The target is a HicB family antitoxin from a type II toxin-antitoxin system of Fusobacterium necrophorum, or possibly one domain of it. The site combines the start of its chain with a strand and helix near the other end, presenting hydrophobic side chains flanked by lysines.

Target sequence: MKIIKQIVVFEKENNGYYVFLPEYPDIFTGGGPSKEDARYMIKDRLCCEVFWNQKFPLVTNKTIDDYKNNISKDCFIEEICFYYDIFVKKHWK

Starting nanobody: QVQLVESGGGLVQAGGSLRLSCAASGSISSNYDSGWYRQAPGKQRELVAAIDEDGDTDYADSVKGRFTLSRDNAKNTVYLQMNSLKPEDTAVYYCNVHDGREYWGQGTQVTVSS

Co-folded model of the target and the binder:
């Protein structure tokens, strides 16, 4: 059973968010229009990474503070923490 | 701040049952995820049961069918019902909660004698 814990940046756009991992910037998605929809989309993208990349580190040792001075005014940053197996069982059917 | 209060641990004979509680006090978000971890001497801490904010659960194979995790959102409490306990279940059990921030309990000892 796997937990995923990663730092995620949400950049506000016209009709939603550009969402990415600052530690792994190639991991990104679009989401929205709500923040909740954007959180769902990045969780799904993370589950895809974990499914296809068995070497992907599930739990970061970074914190929000490691990145908050390097983000723009229209961004917010969160620690996204969720259970891979619950997400996949619930949403990938 | 949020404080997690774990209770319900103790000594029990093999085949017995225990019910662990994890009550969150303070300014916790109503939408939180929770998990129970255990750590036996000389072993790494392992996640054995998890419940999300919607009440959906998953379990480690070693406890599936014997452990049941549930939640009471009115009390901000999660419960781990442990049935058919085995000596291998002996460990310190830790509650973990995520509401955008991470919280850990101090642990409760479960000892299962043969």
């Amino acid at each position: 059973m796997k937990i995923i814990k990663q730092i995620v940046v949400f950049e506000k756009e016209n009709n939603g968010y550009y969402v990415f991992l600052p530690e792994y910037p190639d991991i990104f998605t679009g989401g929205g229009p709500s923040k909740e929809d954007a959180r769902y989309m990045i969780k799904d993208r993370l589950c895809c990474e974990v499914f296809w990349n068995q070497k992907f580190p599930l739990v970061t040792n970074k914190t929000i503070d490691d990145y908050k001075n390097n983000i723009s005014k229209d961004c917010f940053i969160e620690e996204i923490c969720f259970y891979y197996d619950i997400f996949v069982k619930k949403h990938w059917k | 701040q949020v404080q997690l209060v774990e209770s319900g641990g103790g000594l029990v004979q093999a085949g017995g049952s225990l019910r662990l509680s994890c009550a969150a006090s303070g300014s916790i978000s109503s939408n939180y995820d929770s998990g129970w971890y255990r750590q036996a001497p000389g072993k790494q801490r392992e996640l054995v049961a998890a419940i999300d904010e919607d009440g959906d659960t998953d379990y480690a194979d070693s406890v599936k069918g014997r452990f049941t995790l549930s939640r009471d959102n009115a009390k901000n409490t999660v419960y781990l019902q442990m049935n058919s306990l085995k000596p291998e279940d002996t460990a310190v059990y830790y509650c973990n909660v995520h509401d955008g921030r991470e919280y850990w309990g101090q642990g409760t000892q479960v000892t299962v004698s043969s």

Both chains are numbered sequentially, without an antibody numbering scheme. All structures and outcomes here are predictions, with no binding measurements behind them.

At the start, the nanobody's CDR1 made backbone hydrogen bonds to target Y83. Its CDR2 aspartates paired with target K89 and K90, while in CDR3, H98 rested on target I3 and C81 and E102 paired with target K5. Each mutant was built on the best design so far, the working design, and compared with it. Edits always refer to the nanobody.

D33W with D58M scored far below the working design. In CDR1, D33 had lain against target Y83; in CDR2, D58 had touched target M1 and I86 and formed a salt bridge with K89. The mutant could not be placed reliably, so neither tryptophan's bulk nor the lost charge could be singled out.

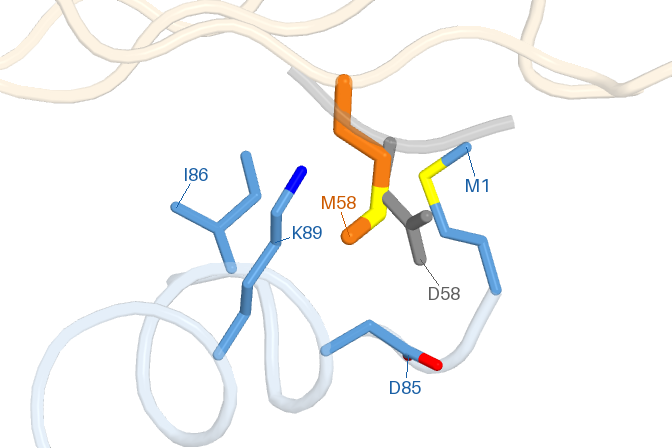
D58M beside target M1, D85, I86 and K89, with the old side chain gray, the new one orange and target residues blue. Throughout, dashed lines are the polar contacts of just the one model drawn; the discussion ignores those that don't recur across predictions.

D58G with H98K was strongly disfavored by the calculation, and its binding geometry was uncertain. Glycine removed the side chain that paired with target K89. Lysine brought a positive charge to where histidine had met target I3 and C81, plausibly a poor match for that greasy patch.

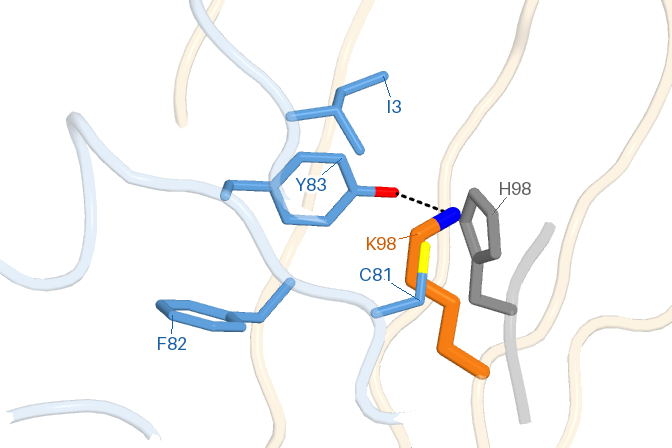
H98K with target I3, C81, F82 and Y83.

Y59D with H98N scored below the working design. CDR2 position 59 only grazed target M1 before and after. The smaller, polar N98 kept target C81 but lost I3, and nanobody E102 now sat near target E79, a like charge. Either shift could have contributed.

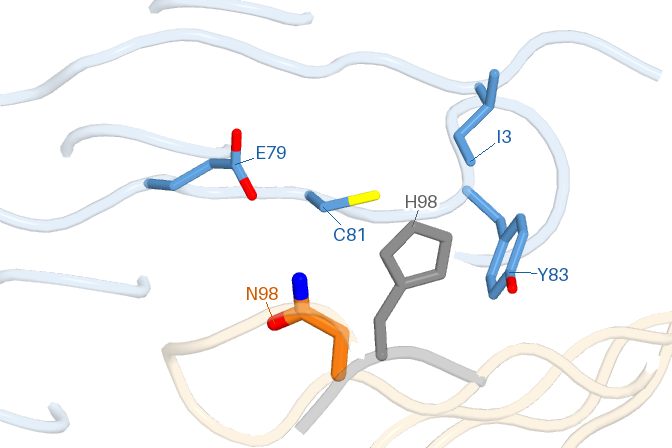
H98N with target I3, E79, C81 and Y83.

D58G with H98I scored about level with the working design and was not kept. G58 gave up the bridge to target K89 and hardly reached M1 or I86. I98 lay against target C81 and Y83, and nanobody E102 also gained contact with C81. This mutant differed from D58G with H98K only at position 98, so in that background isoleucine was much preferred to lysine, probably for its hydrophobicity.

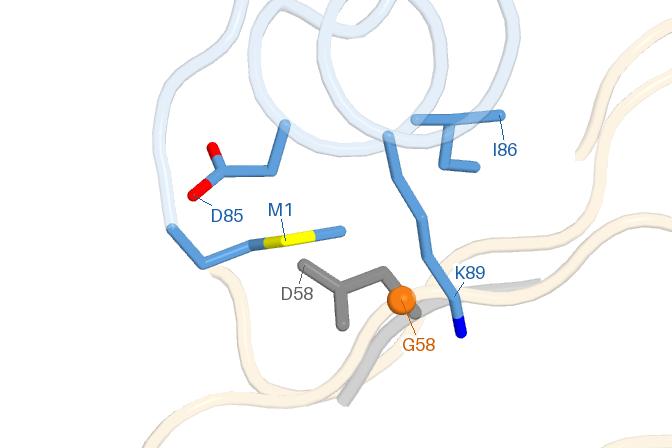
D58G with target M1, D85, I86 and K89.

D33S with S34A was favored by the calculation and became the working design. S33 only brushed target C81 and Y83, while A34 kept the backbone hydrogen bond to Y83, which needs no serine hydroxyl. Removing a charge from a hydrophobic surface may have helped, though the edits were not tested separately.

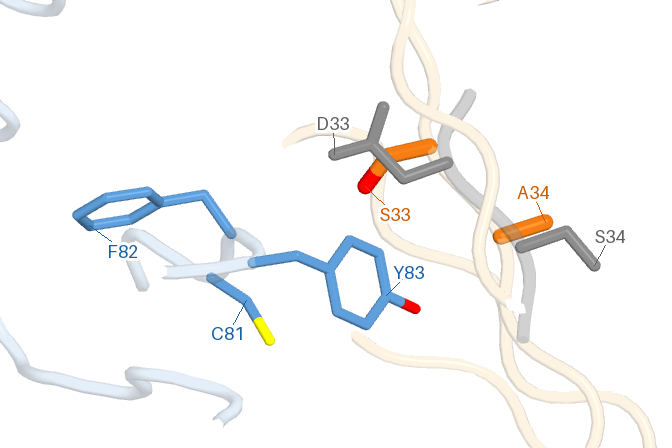
D33S and S34A with target C81, F82 and Y83.

D58V with E102Q scored far below the working design. Valine still met target M1 and I86 but could not pair with K89, and glutamine kept only a faint contact with target K5. Two salt bridges were gone, along with nanobody A34's hydrogen bond to target Y83. Relief from the nearby target acids D85 and E79 apparently did not compensate.

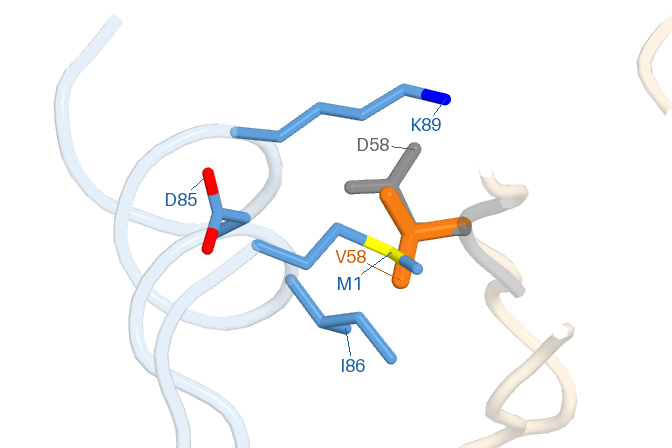
D58V with target M1, D85, I86 and K89.

S33M with I51V scored far above the working design and replaced it. Where serine had scarcely reached the target, methionine settled against I3, C81, F82 and Y83. Its long, flexible, nonpolar side chain suits such a patch. CDR2 position 51 stayed marginal to target Y83 and I86, making methionine the likelier source of the gain.

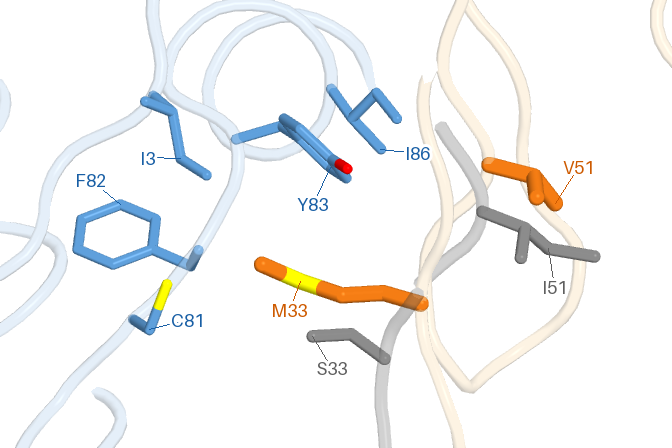
S33M and I51V with target I3, C81, F82, Y83 and I86.

The calculation strongly disfavored M33E with A50Y. E33 left the hydrophobic patch and paired with target K43, as did nanobody E53. In CDR2, A50 had touched target Y83, and tyrosine extended this to I3 and F82. However, nanobody residues 34 and 35 both lost their backbone hydrogen bonds to Y83, suggesting that the new contacts came at the cost of CDR1's fit.

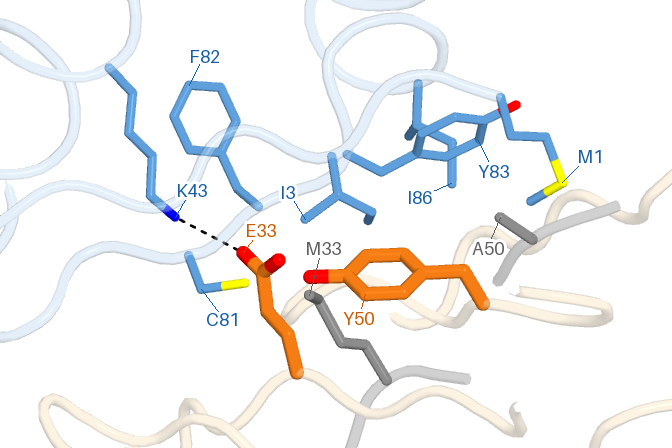
M33E and A50Y with target M1, I3, K43, C81, F82, Y83 and I86.

H98F with E102Y also scored far below the working design. F98 held target C81 but lost I3. Y102 spread over target I3, K5 and C81, yet could not keep the salt bridge to K5. Extra aromatic contact, even with a new bridge from nanobody E53 to target K43, seemed a poor substitute for the original pair.

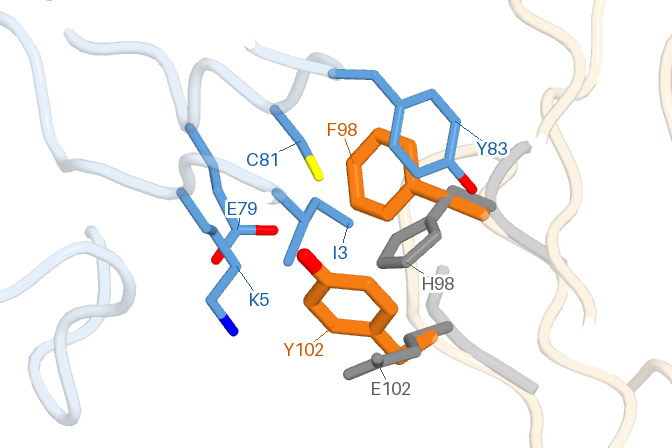
H98F and E102Y with target I3, K5, E79, C81 and Y83.

V51L with D56V left the score about unchanged and was set aside. Position 51 remained peripheral. V56 traded aspartate's salt bridge with target K90 for nonpolar contact with I86 and K90, and nanobody D58 lost its bridge to target K89. The added packing may have offset those losses.

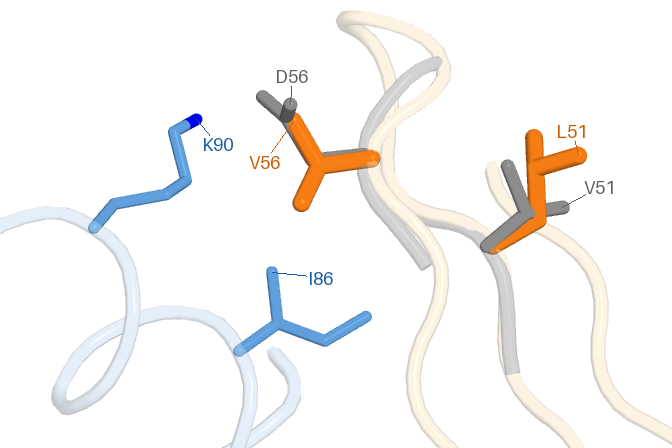
D56V and V51L with target I86 and K90.

M33I with D58K was heavily disfavored, and no dependable complex emerged. Isoleucine is hydrophobic but shorter than methionine and branched, so it may fit the patch around target F82 differently. K58 reversed a charge that had paired with target K89. Either edit could have been responsible.

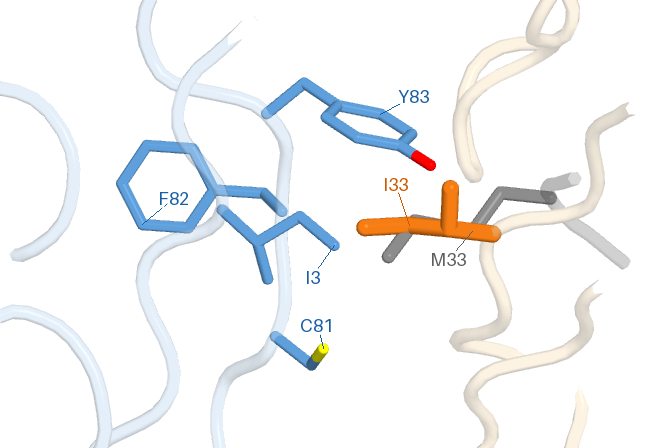
M33I with target I3, C81, F82 and Y83.

A50R with Y59N scored far below the working design, leaving the nanobody's position unresolved. A50 had sat against target Y83, where a long, charged arginine might struggle for room. Y59 had only skimmed target M1, although its replacement could also have mattered.

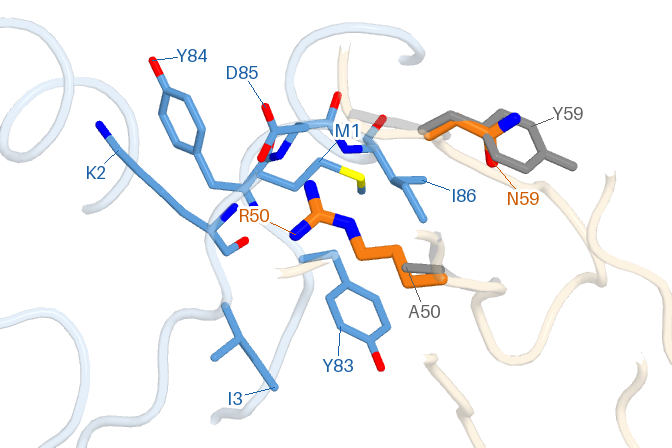
A50R and Y59N laid onto the earlier design's pose, with target M1, K2, I3, Y83, Y84, D85 and I86.

D56L with Y59R was disfavored by the calculation. L56 touched target K90 without the salt bridge, and without the I86 contact that valine had made. R59, like tyrosine, hardly met target M1. Both edits made CDR2 more positive near target lysines, a possible reason for the drop.

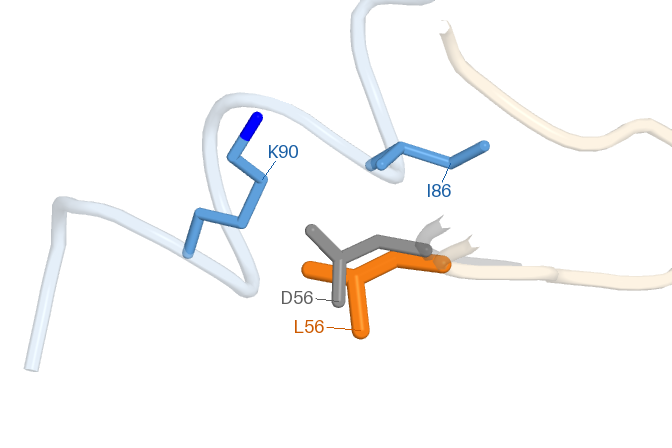
D56L with target I86 and K90.

V51T with D52Y scored far below the working design and gave no trustworthy placement. D52 had both touched target I86 and paired with K90, and tyrosine replaced that compact acid with a large neutral ring. Threonine added polarity at a position that barely reached the target, perhaps affecting the nanobody itself.

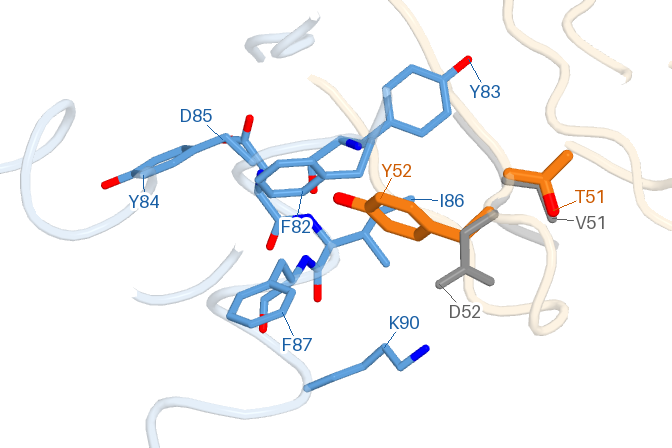
D52Y and V51T laid onto the earlier design's pose, with target F82, Y83, Y84, D85, I86, F87 and K90.

G35Y with Y59M was strongly disfavored, with no clear binding mode. G35's backbone had hydrogen bonded to target Y83, a close approach that a large ring could obstruct. Position 59 had little direct contact to lose, but its share of the result is unknown.

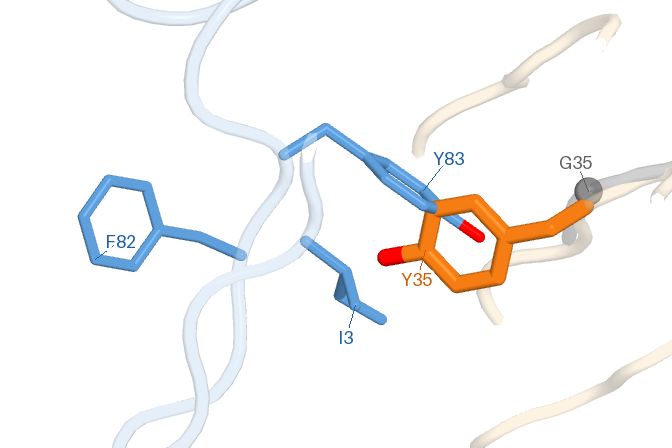
G35Y and Y59M, shown at position 35 laid onto the earlier design's pose, with target I3, F82 and Y83.

M33D with A34S scored far below the working design. These edits restored the starting CDR1 while keeping V51. S34 retained the backbone bond to target Y83, but D33 touched only Y83, giving up I3, C81 and F82, while nanobody A50 picked up target M1. V51 alone therefore could not sustain the earlier gains.

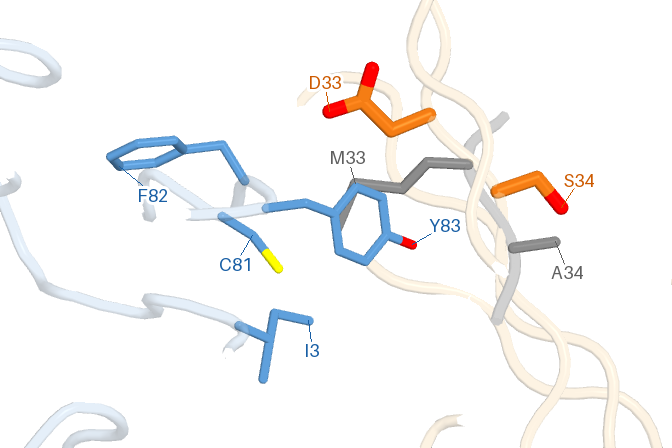
M33D and A34S with target I3, C81, F82 and Y83.

D52W with T57L was sharply disfavored, and the complex could not be modelled with confidence. Like tyrosine, tryptophan removed the acid that paired with target K90 and added bulk beside I86. Neighboring CDR2 residue T57 had only light contact with target I86 and K89 by then, and leucine's effect could not be separated.

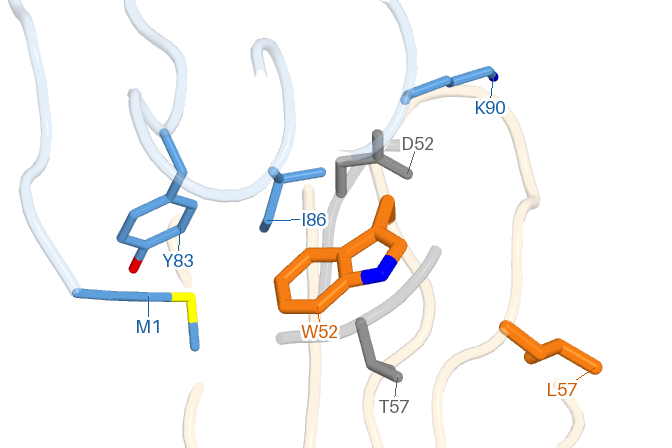
D52W and T57L, shown with target M1, Y83, I86 and K90.

The best design overall came from the S33M and I51V mutant, carrying D33M, S34A and I51V relative to the start. It scored far above the starting nanobody and had a confidently predicted interface.

Final sequence: QVQLVESGGGLVQAGGSLRLSCAASGSISSNYMAGWYRQAPGKQRELVAAVDEDGDTDYADSVKGRFTLSRDNAKNTVYLQMNSLKPEDTAVYYCNVHDGREYWGQGTQVTVSS

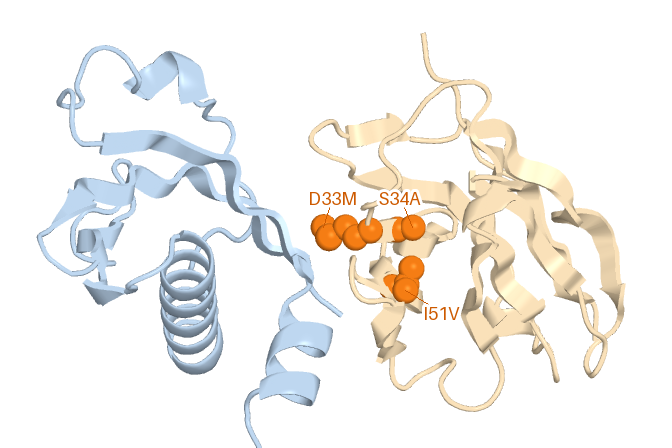
The final complex, with the target pale blue, the nanobody pale orange and side chains that differ from the start as orange spheres.

Against this target, the predictions favor a flexible hydrophobic side chain at nanobody position 33, with methionine covering target I3, C81, F82 and Y83. They also favor small residues at 34, 35 and 50, which appear to let CDR1's backbone bond to Y83. Position 98 suited histidine and tolerated isoleucine in one pairing.

Around that core, the favored design keeps nanobody D52, D54 and D56 facing target K90, D58 facing K89 and E102 facing K5. The acids at 56 and 58 could each be replaced in one pairing without a net cost, whereas every mutant that changed 52 or 102 scored far lower. Because edits came in pairs, the cautions are inferences, but the predictions argue against charge at 33, lysine at 58 or 98, bulk at 35, 50 or 52, and giving up the acid at 102.